# Mutating a minibinder against the phosphocarrier protein HPr

Target, HPr from a Clostridiales bacterium: MIKRKVTLGGTVPFTAQRAQQLVALANTFSANILLQDRRGSFNGKSLLGVLSLGKLTGLEVTLIAEGMDEEAAVDALTASLESENEPSLT

Starting minibinder, 91 residues: SIYEKLREIFEKAFDKDFAEAVKVIIEFLEENGLVDDEELKELLELAEEFLEIVEEAGDDEDWRDIIKKDLEEFFEKVIKILEKNGKKKKQ

In silico complex, binder last:
């Protein structure tokens, strides 16, 4: 199990399109995915869970992954949630 | 009770049309004047965005199981909040 504090970046609250992309990415991993803040836990493989981010949560959430691919899941989802933290080509 | 009627209407729509099942929830929230309850107001906003996704992707095999599970959880959350609020108003 890996826990990592993540700051939501880019356009927040997420658009429906970004939420769909995040959920599609999360569902490529076998690990269980949760996003927590003081208001509760939200399922990272759920459209409603991801749509709740930045609306029902603050901008800082704890990403929790548990499974065989938990490290890959946390790395990929952190990058996608923060959007401004991973350098990309011009 | 009003909750049992909502459950019956939801379950009937859910078996046939996920978008209609979302619409039933939205209509219920609006008809019960839930603009004063922040939890339900927030859920209404999510429900409208979720409906857009369901209308676009609800028949897509890649999304069908995800949307089904999401819709079930959403309905149960709505019911839980309404039952909590109903207990407060029994006085």
């Amino acid at each position: 199990m890996i826990k990592r504090k993540v700051t939501l970046g880019g356009t927040v609250p997420f658009t429906a399109q970004r939420a769909q992309q995040l959920v599609a990415l999360a569902n490529t991993f076998s690990a269980n995915i949760l996003l927590q803040d003081r208001r509760g836990s939200f399922n990272g493989k759920s459209l409603l869970g991801v749509l709740s981010l930045g609306k029902l949560t603050g901008l800082e959430v704890t990403l929790i992954a548990e499974g065989m691919d938990e490290e890959a899941a946390v790395d990929a989802l952190t990058a996608s949630l923060e959007s401004e933290n991973e350098p990309s080509l011009t | 009770s009003i909750y049992e009627k909502l459950r019956e209407i939801f379950e009937k729509a859910f078996d046939k049309d996920f978008a209609e099942a979302v619409k039933v929830i939205i209509e219920f929230l609006e008809e019960n004047g839930l603009v004063d309850d922040e939890e339900l107001k927030e859920l209404l906003e999510l429900a409208e965005e979720f409906l857009e996704i369901v209308e676009e992707a609800g028949d897509d095999e890649d999304w069908r199981d995800i949307i089904k599970k999401d819709l079930e959880e959403f309905f149960e959350k709505v019911i839980k909040i309404l039952e909590k609020n109903g207990k407060k108003k029994k006085q």

The site centres on a hydrophobic patch of the target, L47, L48 and L51, bordered by A16, Q20, V23, A24, S46, S52, K55 and L56. The binder meets it with helix 3 (E42, L46, E49, F50, I53) and helix 4 (W63, I66, D70, F74). All structures and outcomes here are model predictions, not experimental measurements.

Mutations are always in the binder. Each design is made from, and compared with, the parent sequence, meaning the best one so far.

## 1. F50M/I53T/E56F

In helix 3, F50 rests on target L47 and L48, I53 contacts target A16, Q20, L47 and L51, and E56 grazes target Q20. The predicted verdict on this variant is highly detrimental.

The model cannot place the binder with confidence. Losing an aromatic ring and putting a polar threonine against the leucines may be responsible, though the mutations are not separated.

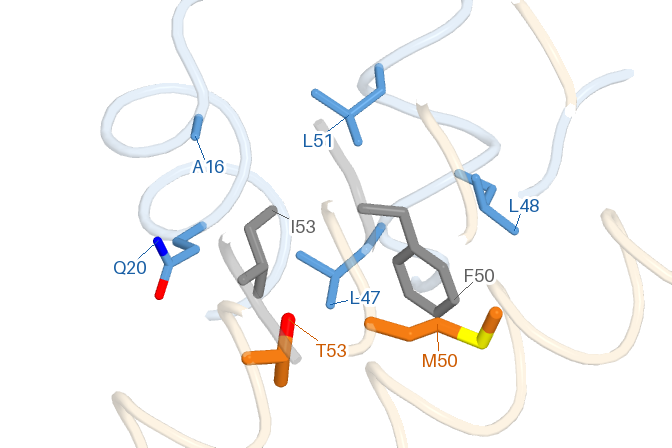
I53T and F50M laid onto the parent's pose near target A16, Q20, L47, L48 and L51, with old side chains gray, new ones orange and target residues blue. Here and below, any dashes link polar atoms that lie close in one sampled model; the description keeps to bonds found in a majority of the models.

## 2. I53P/D70V/F74V

I53 sits on the hydrophobic patch, D70 hydrogen-bonds to target S46 and the L47 backbone, and F74 leans on target L48. Edited this way, the binder is expected to bind much less strongly.

No reliable pose emerges. Proline can disrupt a helix, and valine cannot make aspartate's side-chain hydrogen bonds, so either could contribute.

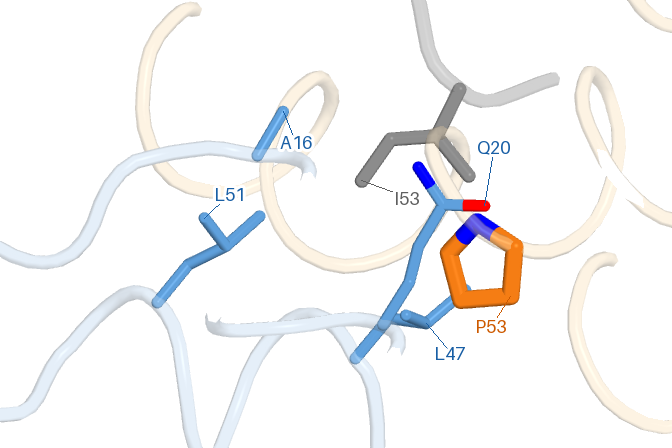
I53P laid onto the parent's pose, with target A16, Q20, L47 and L51.

## 3. F50Y/F74I

Both phenylalanines touch target L48, and F50 also reaches target L47. On evaluation, this binder is predicted to bind far more weakly than the parent sequence.

Its placement is uncertain. A tyrosine hydroxyl may be costly to bury among leucines, but F74I could share the blame.

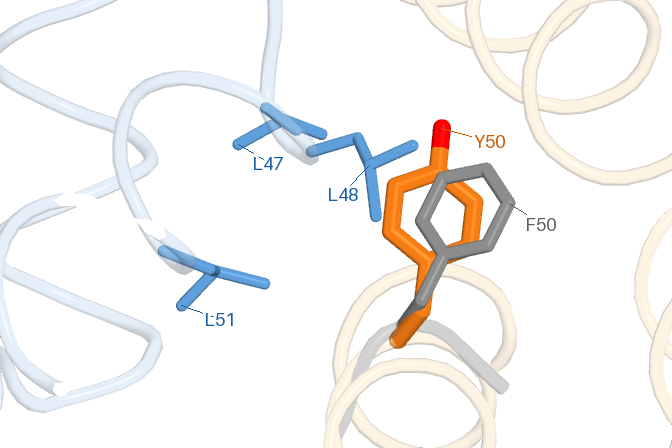
F50Y with target L47, L48 and L51.

## 4. L46I/E49K/F74L

L46 contacts target L51 and S52, E49 touches target L51 and forms a salt bridge with target K55, and F74 meets target L48. In the model, the change seems to help, and this design becomes the parent sequence.

I46 additionally reaches target L56. K49 stays against target L51 and trades the salt bridge for a hydrogen bond to the target's F14 backbone. L74 only brushes target L48, which binder E73 now contacts. The wider reach of helix 3 may explain the gain, although no mutation is isolated.

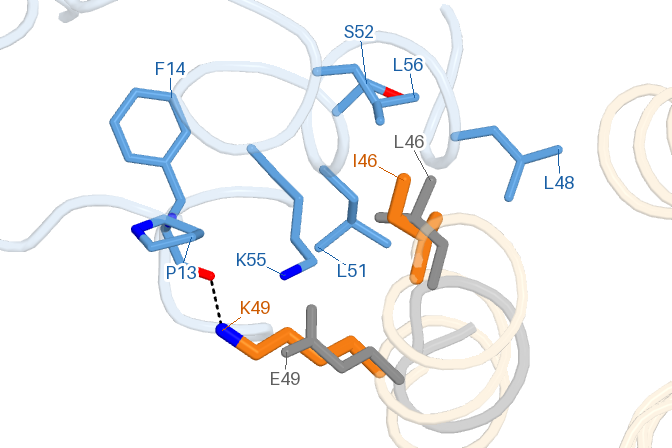
L46I and E49K with target P13, F14, L48, L51, S52, K55 and L56.

## 5. E45D/E73N

E45 in helix 3 forms a salt bridge with target K55, and E73 in helix 4 lies against target L48. With both shortened, binding rises, per model, and the pair is carried forward.

D45 keeps the salt bridge, while N73 hardly reaches target L48. These contacts do not explain the improvement.

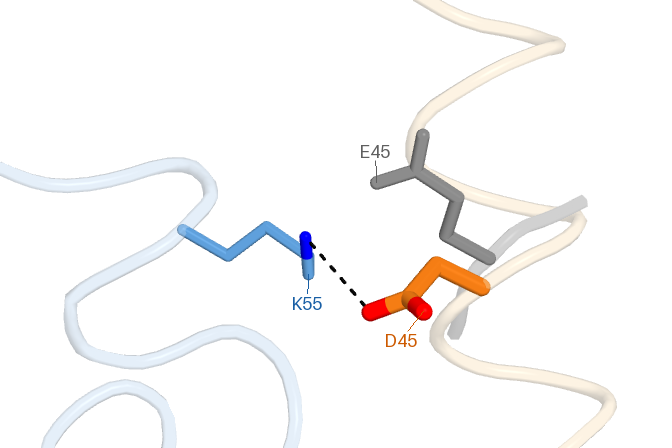
E45D with target K55.

## 6. I66Y

I66 in helix 4 sits against target L47. With I66Y, the modelled association seems to deteriorate sharply.

Y66 contacts target N27 instead, and binder E52 loses target A16. The larger ring probably cannot fit where isoleucine does, giving up a hydrophobic partner for a polar one.

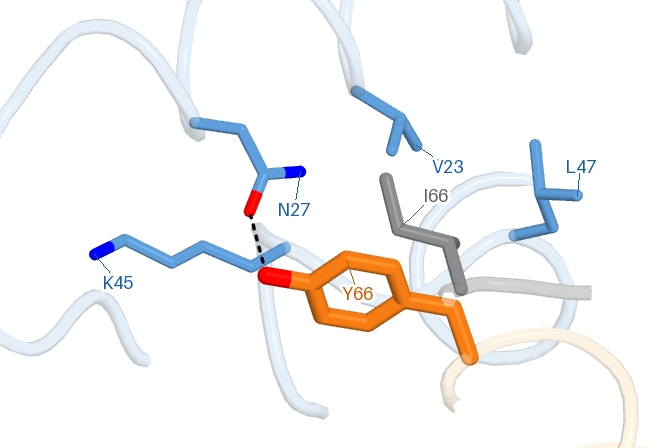
I66Y with target V23, N27, K45 and L47.

## 7. D45Y/I66V/L74F

D45 pairs with target K55, I66 contacts target L47, and L74 skims target L48. The computed verdict is strongly detrimental.

Y45 touches target P13 and K55 and hydrogen-bonds to the target's F14 backbone, but the salt bridge is gone. V66 keeps target L47, and F74 rests on target L48. The lost charge pair or the smaller side chain at 66 may outweigh the added contacts.

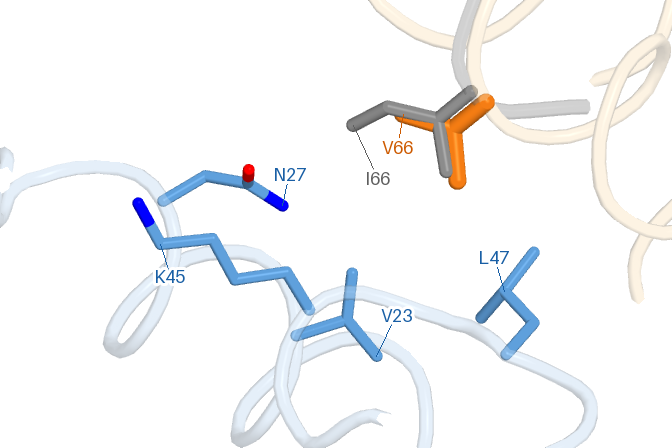
I66V with target V23, N27, K45 and L47.

## 8. I2S

I2, at the start of helix 1, has no lasting contact with the target. With serine here, the binder is predicted to bind more strongly, and I2S joins the parent sequence.

S2 makes no stable contact either, so the interface offers no explanation. A small polar residue may simply suit the beginning of this helix.

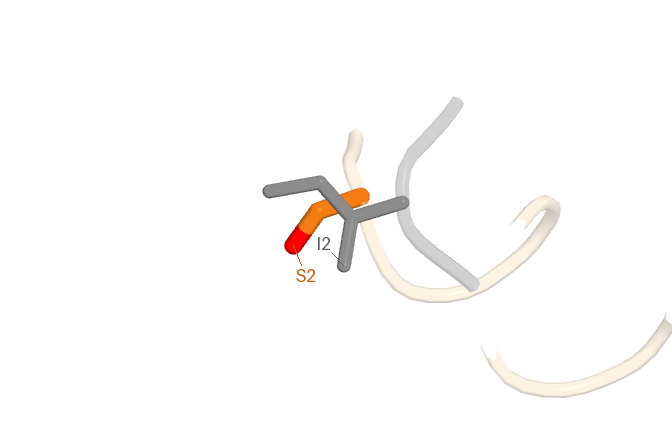
I2S, with no target residue close enough to draw.

## 9. K12A/A21G/I66M

K12 in helix 1 and A21 in helix 2 lie outside the interface, while I66 contacts target V23 and L47. This binder is computed to bind far more weakly than the parent sequence.

M66 adds target S46. Binder D70 gains a hydrogen bond to the target's L48 backbone but stops packing against L47. Methionine may disturb the local fit, and glycine may loosen helix 2.

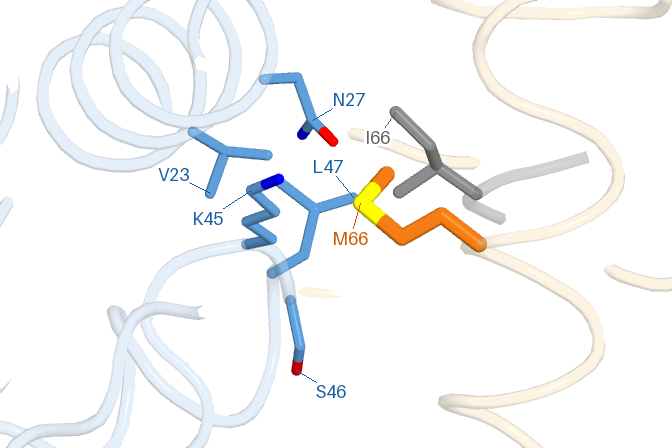
I66M with target V23, N27, K45, S46 and L47.

## 10. A57L/G58Q

A57 at the end of helix 3 grazes target Q20, and G58 in the following loop has no steady target partner. The change seems to hurt predicted binding.

L57 now rests against target Q20, while Q58 stays off the interface. Leucine may be a poor partner for this polar edge, or the loop may need glycine's flexibility.

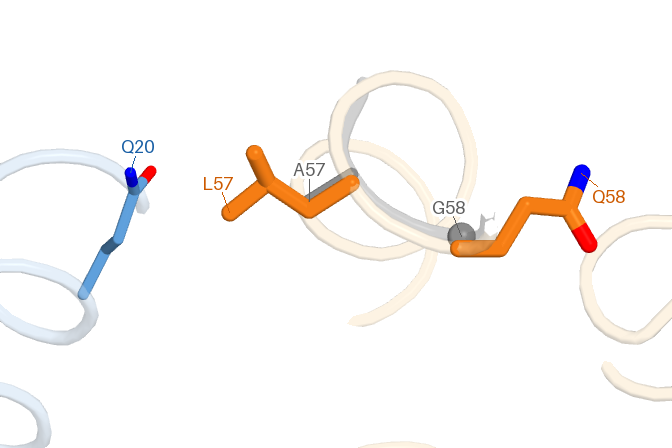
A57L and G58Q with target Q20.

## 11. A21G/I66M

A21 makes no stable target contact, and I66 lies against target V23 and L47. With this pair, binding drops steeply, per model.

M66 retains only target V23, binder E52 loses target A16, and binder D70 gains a hydrogen bond to the target's L48 backbone. A large loss thus occurs without K12A, perhaps through a poorer fit around target L47.

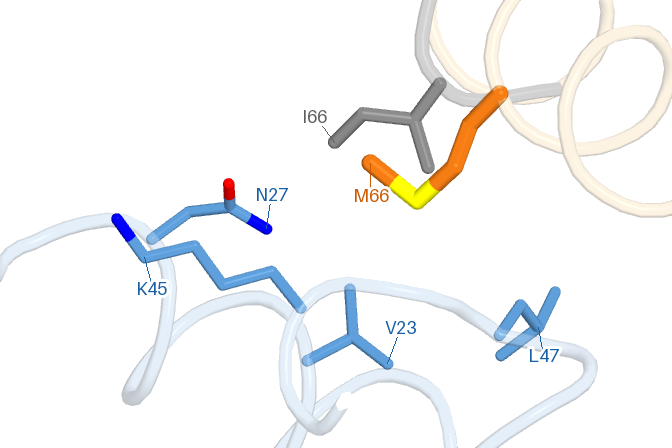
I66M with target V23, N27, K45 and L47.

## 12. E56K/D62K

E56 lightly touches target Q20, and loop residue D62 has no regular target contact. With both charges reversed, the predicted association seems to deteriorate greatly.

Neither lysine gains a partner. Binder K49 picks up target A16, but binder E42 and I46 lose target L56, and D45 no longer lies against target K55. The added positive charge may shift how helix 3 sits.

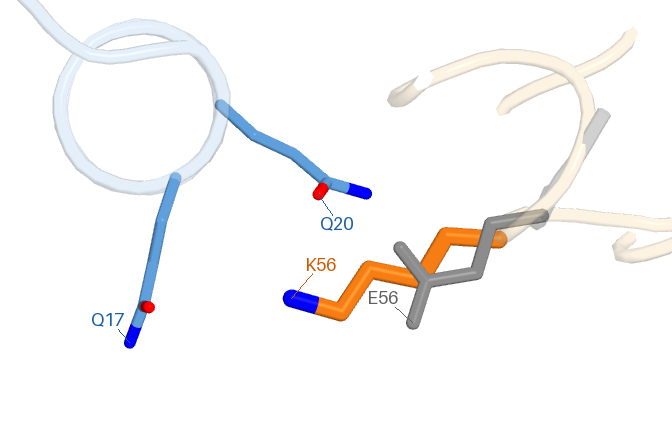
E56K with target Q17 and Q20.

## 13. F18A/E83K

Neither F18 in helix 2 nor E83 in helix 4 steadily touches the target. The model's verdict is severely detrimental.

The new residues also stay off the interface, yet binder E42 loses target L56, and I46 loses target K55 and L56. Removing the ring may weaken support for the binding helices, and the charge reversal could also contribute.

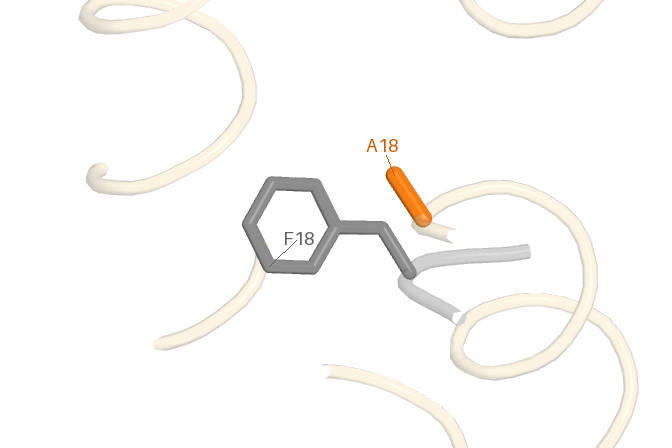
F18A, with no target residue near enough to show.

## 14. A57L/I66M/E83K

A57 skims target Q20, I66 contacts target V23 and L47, and E83 is outside the interface. So mutated, the binder is expected to bind far less strongly.

L57 meets target Q20 as binder I53 loses it. M66 keeps isoleucine's partners, but binder D70 loses its packing against target L47. Both new side chains may unsettle their neighbours, though individual effects are unresolved.

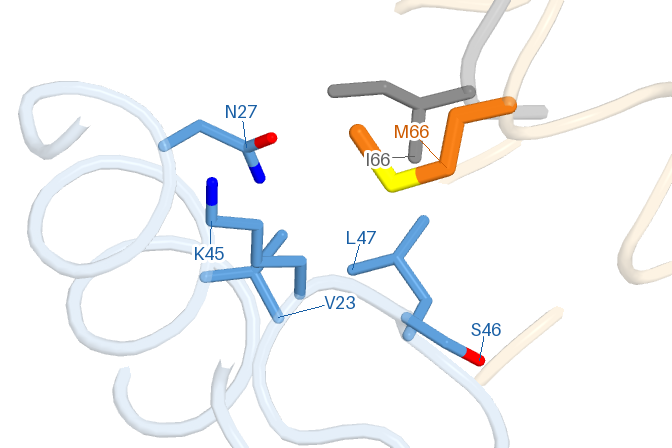
I66M with target V23, N27, K45, S46 and L47.

## 15. A57L

A57, only just in reach of target Q20, is now mutated alone. This binder is predicted to bind more weakly than the parent sequence.

L57 again takes over the contact with target Q20 from binder I53. The mutation is enough to cause a loss without G58Q, possibly because its bulk displaces a better-placed neighbour.

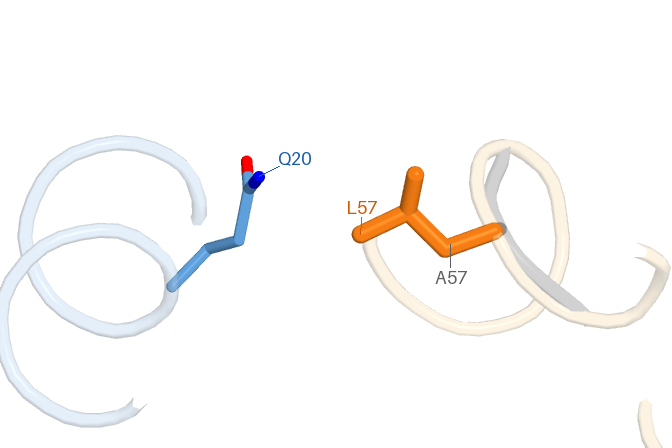
A57L with target Q20.

## 16. F50L/E52R/I53L

F50 covers target L47 and L48, E52 touches target A16, and I53 contacts target A16, Q20 and L47. In the prediction, the change seems to hurt badly.

L50 reaches only target L47, R52 leaves the interface, and L53 keeps the same partners. Binder D70 gains a hydrogen bond to the target's L48 backbone. Reduced cover of target L48 and A16 is a plausible cause, but no single mutation can be blamed.

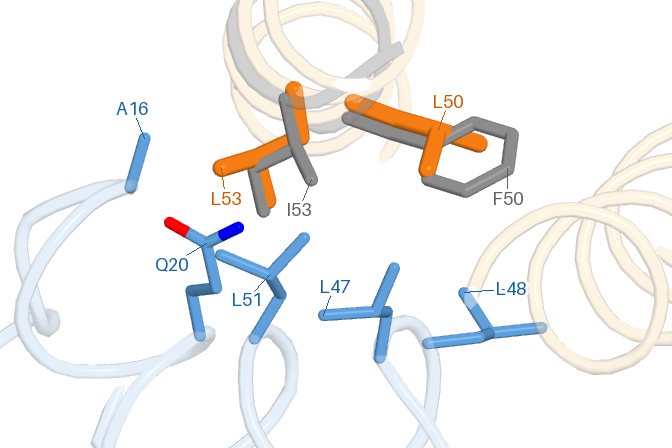
I53L and F50L with target A16, Q20, L47, L48 and L51.

## 17. I66M

I66, against target V23 and L47, is the only residue changed. Binding falls sharply, per model.

M66 keeps both partners and adds target S46. Binder F50 shifts from target L48 to L51, and I46 loses target L56. Binder D70 exchanges packing against target L47 for a hydrogen bond to the L48 backbone. I66M alone is enough for a large loss, so it could account for designs 9, 11 and 14. Isoleucine's size and branched shape probably help seat the whole interface.

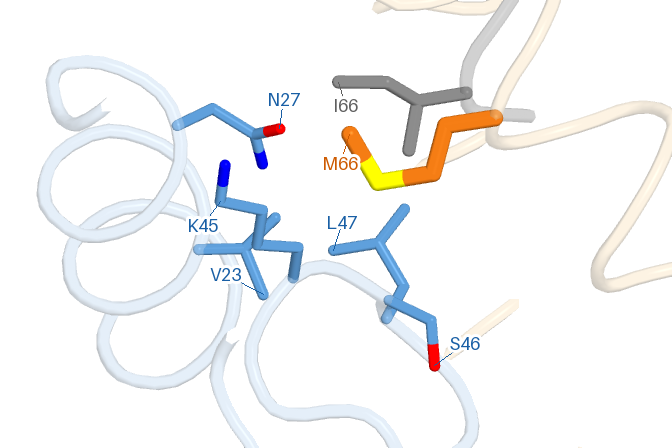
I66M with target V23, N27, K45, S46 and L47.

## Best design and what the target favors

The best sequence is design 8: SSYEKLREIFEKAFDKDFAEAVKVIIEFLEENGLVDDEELKELLDIAEKFLEIVEEAGDDEDWRDIIKKDLENLFEKVIKILEKNGKKKKQ

It carries I2S/E45D/L46I/E49K/E73N/F74L, has a confidently modelled interface, and is predicted to bind far better than the start.

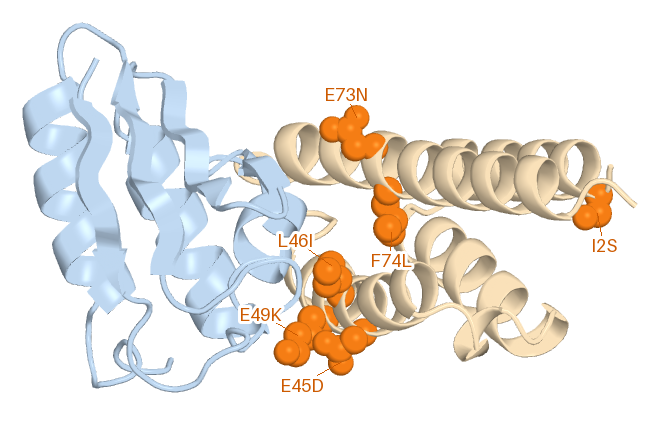
The final complex, with the target pale blue, the binder pale orange and side chains that differ from the start as orange spheres.

The predictions favor a closely fitted hydrophobic centre: phenylalanine at binder position 50 over target L47 and L48, isoleucine at 53 against target A16, Q20 and L47, and isoleucine at 66 against target V23 and L47. Only position 66 among these is tested alone. Beside them, binder W63, never mutated, covers target Q20, V23, A24 and L47, while D70 hydrogen-bonds to target S46 and the L47 backbone.

At the rim, the favored combination has acidic residues at binder 42 and 45 near target K55, isoleucine at 46 reaching target L56, lysine at 49 for the target's F14 backbone, and leucine at 74 beside target L48. Away from the site, serine is preferred to isoleucine at 2.

The predictions disfavor methionine or tyrosine at 66 and leucine at 57, even though each makes a new contact. On evidence from combined mutations only, they also argue against replacing binder F50, I53 or D70, and against E56K/D62K and F18A/E83K.